# Nanobody variants around a histidine on a bacterial aldolase

A histidine at the end of a helix marks this site on 2-dehydro-3-deoxyphosphogluconate aldolase from Bacillales. In the starting model, the nanobody's CDR1 and CDR3 both met it.

Target sequence: MPNVLNTLHQSKVIAIIRGIELTQAPPLFEALAAGGIQLAEVTLNTPNALQIIDHMREKYDGRMIIGAGTVLNASKAVEAIHAGAEFLISPNVDQGMIETALAHQVTPMPGAMTPTEIVQAMNYGAPIVKLFPCSSLGPSYLKELRGPLNELNILAVGGITKENAPSYLQAGASSVGIGGNLVALHEIQQGNYSAITTYAEQLMAAVHAVNFQTF

Starting nanobody: EVQLVESGGGVVQPGGSLRLSCAASGFSLSDRVNYWYRQAAGIERELIASITLEGRTWYVDSVKGRFTISRDNSENTMYLQMNSLRAEDTGLYYCASMSQRSRRSRRAPLYWGQGTLVTVSS

All structures here were computed, and each edit's effect was inferred from how a prediction model rated the interface, not measured. Numbering runs sequentially along each chain rather than following an antibody scheme. Each variant was made from, and compared with, the working design, meaning the best so far.

## 1. R101F

Binder R101, in CDR3, sat close to the like charge of target R57. Replacing it with phenylalanine was predicted to be neutral, and the starting design stayed. The ring found no lasting partner, so any relief of repulsion apparently counted for little.

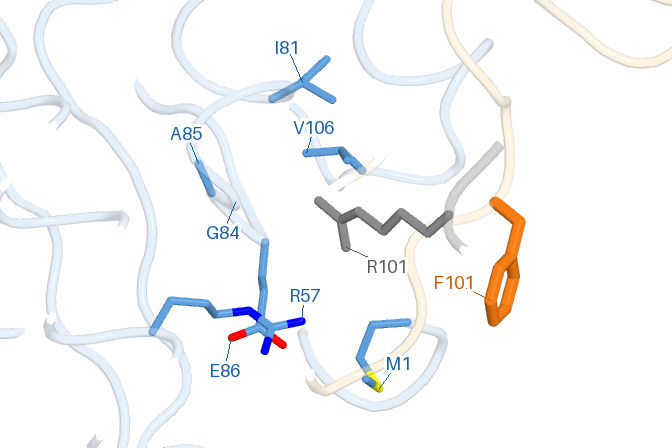
R101F, with the old side chain gray, the new one orange, and target residues including R57, G84 and E86 blue. Only one of the repeated predictions is pictured each time, with dashes for its possible hydrogen bonds; some don't hold up in repeat predictions, and the text doesn't count them.

## 2. W58N and M98T

Binder W58 in CDR2 lay against target A74, Q95 and G96, while M98 in CDR3 nestled among target V78, I81, H82 and H104. With both replaced, computed binding fell sharply. The nanobody could not be placed reliably, probably because two hydrophobic contacts shrank, though neither edit could be singled out.

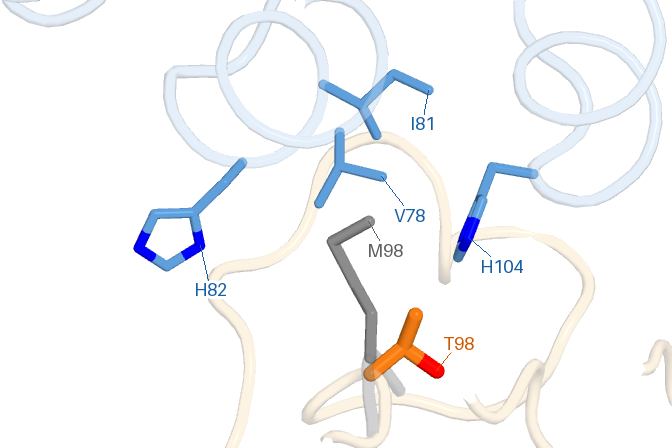
M98T overlaid on the earlier pose, with target V78, I81, H82 and H104.

## 3. R101E and L110D

Acids replaced binder R101, near target R57, and L110, which rested on target V78 and H82. The variant scored far below the working design and gave no dependable pose. Burying aspartate against valine could be costly, but either edit might have been responsible.

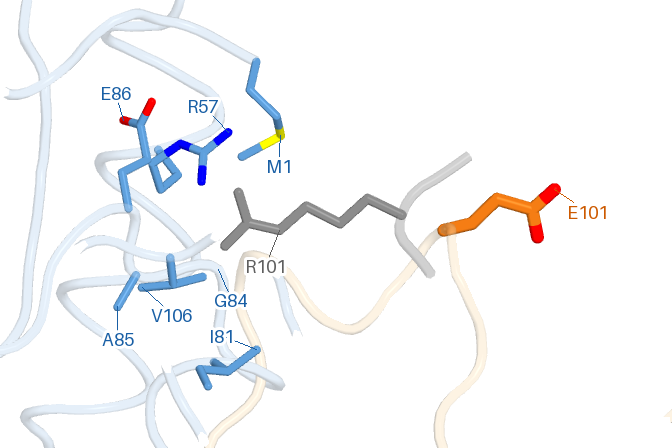
R101E overlaid on the earlier pose, near target R57, G84 and E86.

## 4. Q100I and S102K

Neither of these CDR3 residues had a consistent target contact. Together, the edits were predicted to be strongly beneficial, and both entered the working design. I100 now leaned on target H104 and Q105, K102 had no steady partner, and binder M98 slipped off target V78. The added packing is a plausible cause, although the lysine's share was not separated.

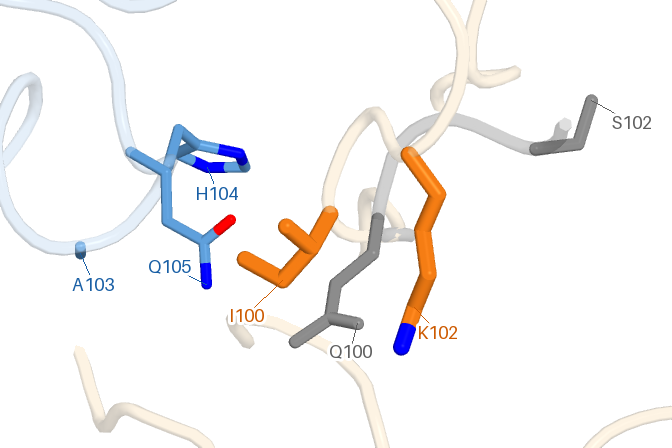
Q100I and S102K, with target A103, H104 and Q105.

## 5. R101E

This time the charge of binder R101, still near target R57, was reversed alone. Computed binding went down steeply. The glutamate formed no stable contact, and binder I100 lost target Q105. Since phenylalanine had been tolerated earlier, the trouble may have been the negative charge, with target E86 in the vicinity.

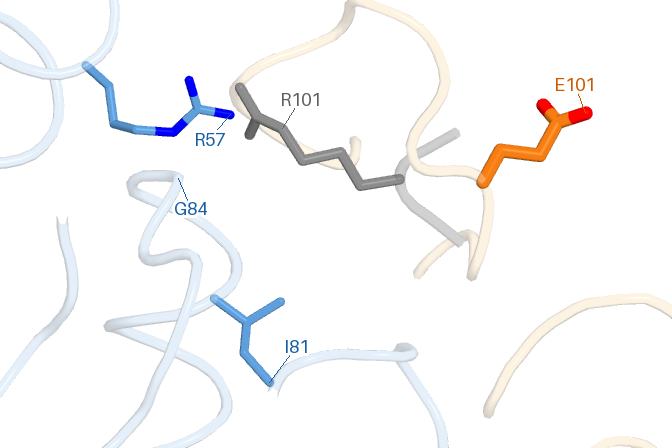
R101E beside target R57, I81 and G84.

## 6. W58N

In the working design, binder W58 covered target A74, Q95, G96 and E99. Asparagine scored below it. The new amide hydrogen-bonded to E99, while binder M98 regained target V78 and the binder A108 backbone bonded to target H82. These gains apparently could not replace the broad indole surface.

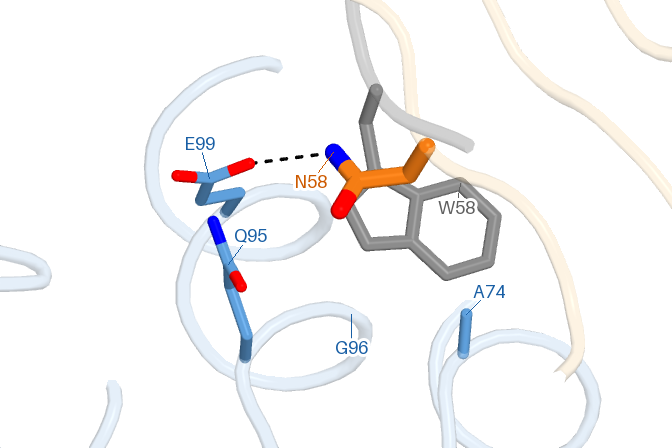
W58N with target A74, Q95, G96 and E99.

## 7. R56P and R104Y

Binder R56 in CDR2 formed a salt bridge with target E99. Binder R104 in CDR3 bridged target D61 and E86 and made a backbone hydrogen bond to target R57, despite their like charges. Replacing both was predicted to be strongly deleterious. Proline held no contact and tyrosine only grazed D61. The lost ion pairs probably outweighed new ones from binder R106 to target D54 and E58.

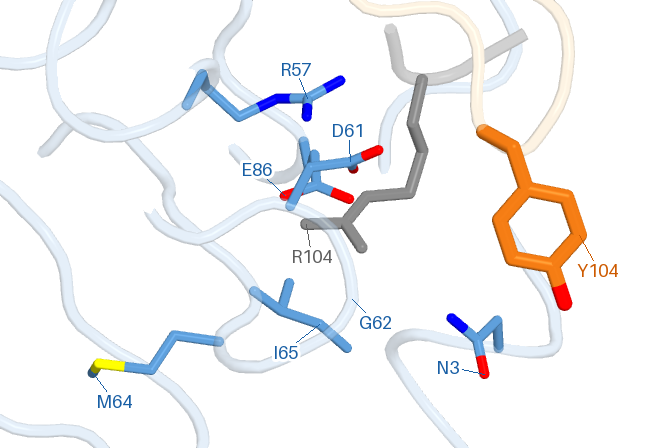
R104Y among target residues including R57, D61 and E86.

## 8. I100L

Binder I100, lying against target H104 and Q105, was exchanged for its isomer. Computed binding went down. Leucine kept H104 but missed Q105, suggesting that side-chain shape mattered here as well as hydrophobicity.

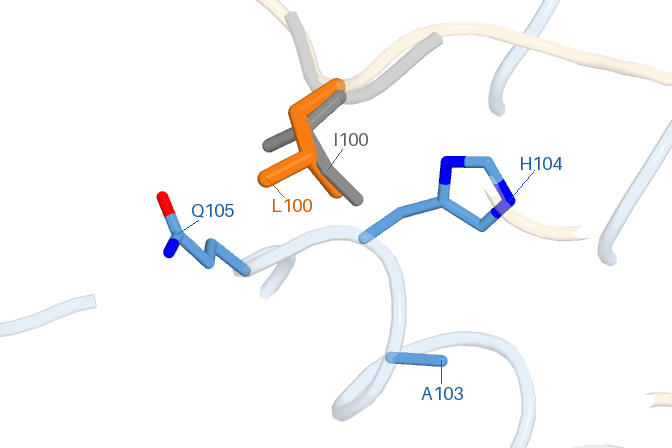
I100L with target A103, H104 and Q105.

## 9. R106E

Binder R106 in CDR3 had no persistent contact in the working design. The glutamate variant scored above that design and replaced it. E106 only brushed target R57, but binder M98 recovered target V78, and binder R107 hydrogen-bonded to the backbone of target D54. Less positive charge may have helped this arginine-rich loop settle near R57.

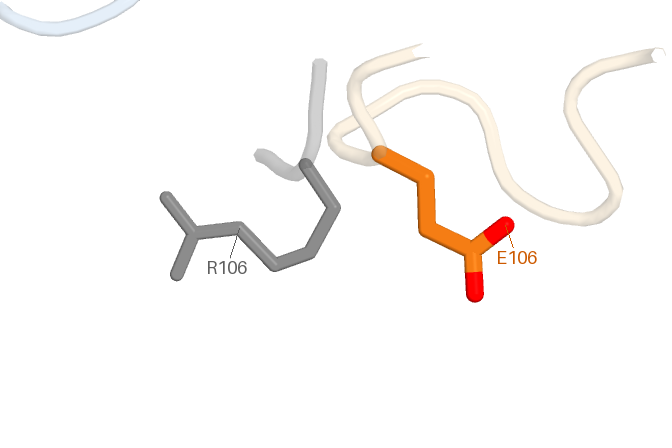
R106E, with no target residue near enough to draw.

## 10. P109T

Binder P109 in CDR3 made only glancing contact with target H82. Threonine was predicted to be beneficial and was carried forward. It touched H82 just as lightly, while binder R104 gained packing against target P2. The local contacts do not explain the gain; removing proline may have let the loop adjust.

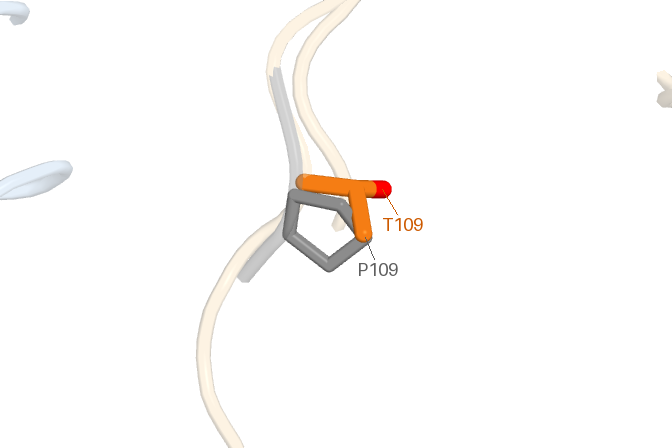
P109T, with no target residue within drawing range.

## 11. M98F

Phenylalanine replaced binder M98 amid target V78, I81, H82 and H104. Computed binding dropped substantially. The ring lost V78, binder W58 lost target Q95, and binder S99 lost its backbone hydrogen bond to target H104. A rigid ring probably fitted less well than flexible methionine and shifted the surrounding interface.

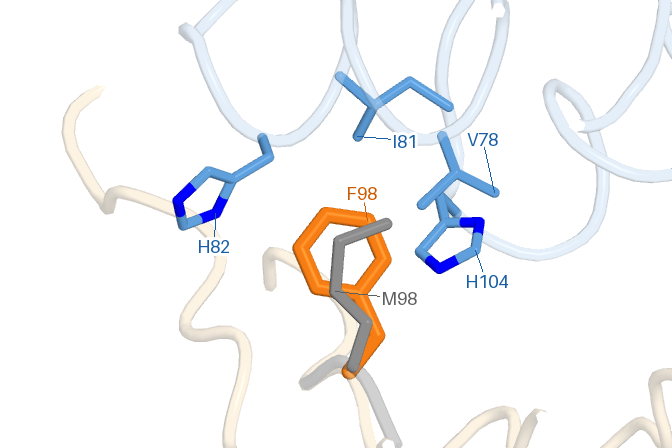
M98F with target V78, I81, H82 and H104.

## 12. S105M

Binder S105 in CDR3 scarcely reached target D61. Methionine scored level with the working design and was not kept. It lay along target R57, E58 and D61, but such a charged surface presumably offered little reward for hydrophobic packing.

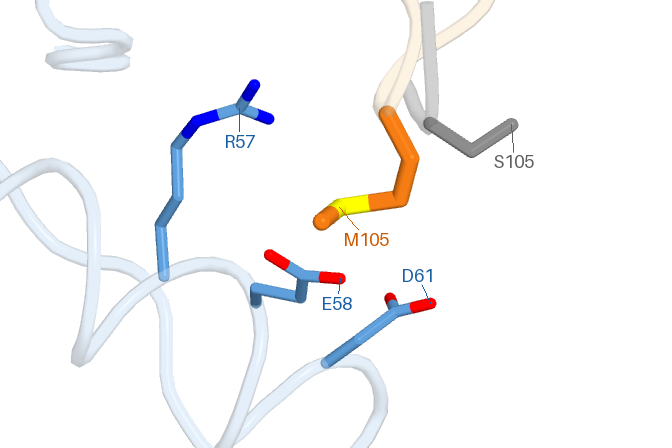
S105M beside target R57, E58 and D61.

## 13. Y35L and R101N

Binder Y35 in CDR1 pressed against target V78 and hydrogen-bonded to target H104. Binder R101, still near target R57, now rested on target G84 and bonded to the backbones of G84 and A85. The double edit was predicted to be highly deleterious, and no reliable pose emerged. Lost hydrogen bonds at either position could account for that.

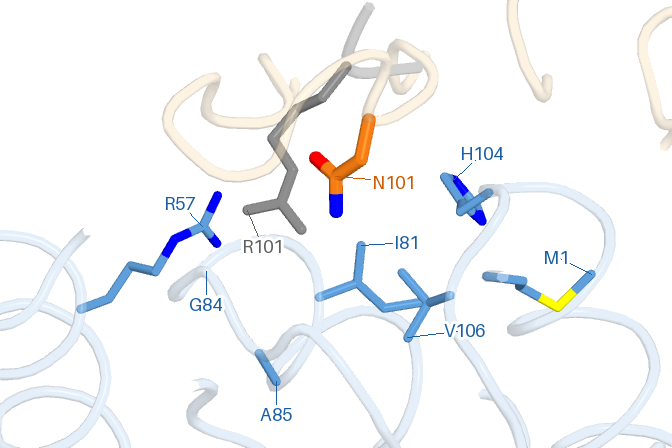
R101N near target R57, G84 and A85.

## 14. R101F and R107N

These edits removed binder R101, with its bonds to target G84 and A85, and binder R107, which paired with target D54 and E58. The variant scored far below the working design. Neither replacement held a contact, binder I100 lost target Q105, and binder R104 lost target P2 and M64. The earlier neutrality of R101F points toward R107N, but R101 had since gained contacts, so the cause remained uncertain.

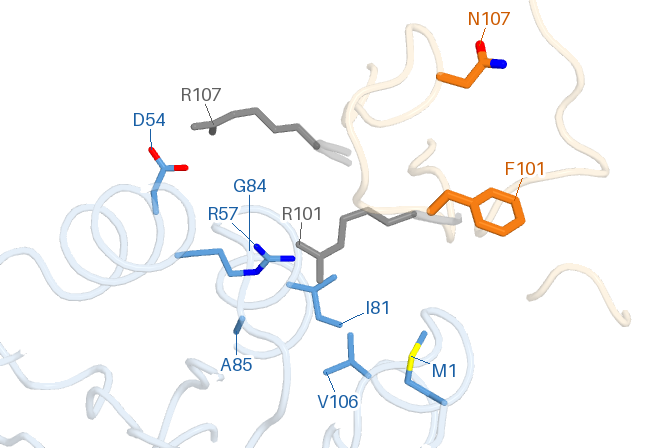
R101F and R107N, with target residues including D54, R57, G84 and A85.

## 15. Y35A

Binder Y35, the partner of target V78 and H104, was cut back to alanine. Computed binding fell heavily, and the model could no longer place the nanobody with confidence. The tyrosine likely served as an anchor, though this edit did not separate ring from hydroxyl.

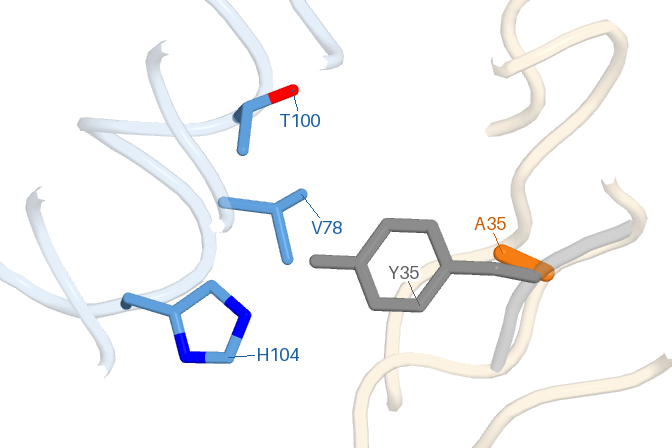
Y35A overlaid on the earlier pose, with target V78, T100 and H104.

## 16. S105R

Binder S105, at the fringe of target D61, became arginine. The edit was predicted to be neutral, leaving the working design unchanged. R105 packed and formed a salt bridge with D61, but binder R104 lost its packing on target E86, so the effects may have cancelled.

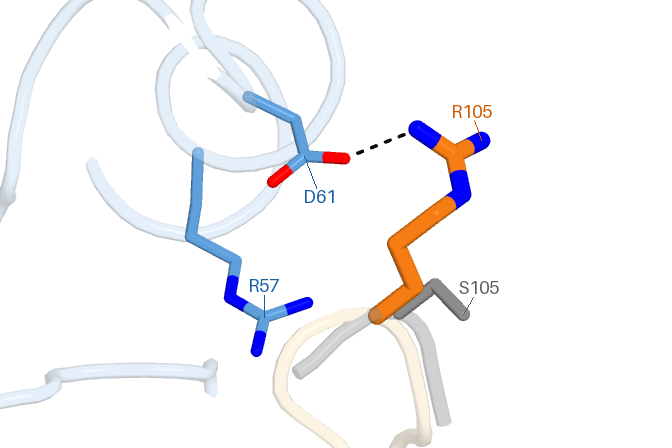
S105R with target R57 and D61.

## The final design and what the target favors

The best design was variant 10, which carried Q100I, S102K, R106E and P109T. It scored far above the start and had a confidently predicted interface.

Final sequence: EVQLVESGGGVVQPGGSLRLSCAASGFSLSDRVNYWYRQAAGIERELIASITLEGRTWYVDSVKGRFTISRDNSENTMYLQMNSLRAEDTGLYYCASMSIRKRRSERATLYWGQGTLVTVSS

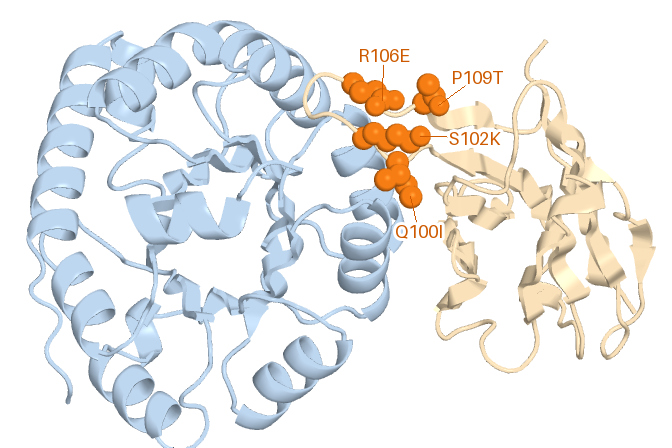
The final complex, with the target pale blue, the binder pale orange and side chains that differ from the start as orange spheres.

The predictions favor closely fitted packing around target V78, I81, H82 and H104. On the binder, that means a hydrogen-bonding tyrosine at 35, flexible methionine at 98 and isoleucine at 100, with a broad tryptophan at 58 over target A74, Q95 and G96. Shrinking 35 or 58, putting phenylalanine at 98 or moving the branch at 100 all lowered computed binding.

Along the charged edge, the predictions favor keeping binder R104 against target D61 and E86, and binder R107 against target D54 and E58. Support for these, as for binder R56 and L110, came only from paired edits. Glutamate is favored at binder 106 but best avoided at 101, and threonine is preferred to proline at 109. Extra contacts from binder 105 brought no predicted benefit.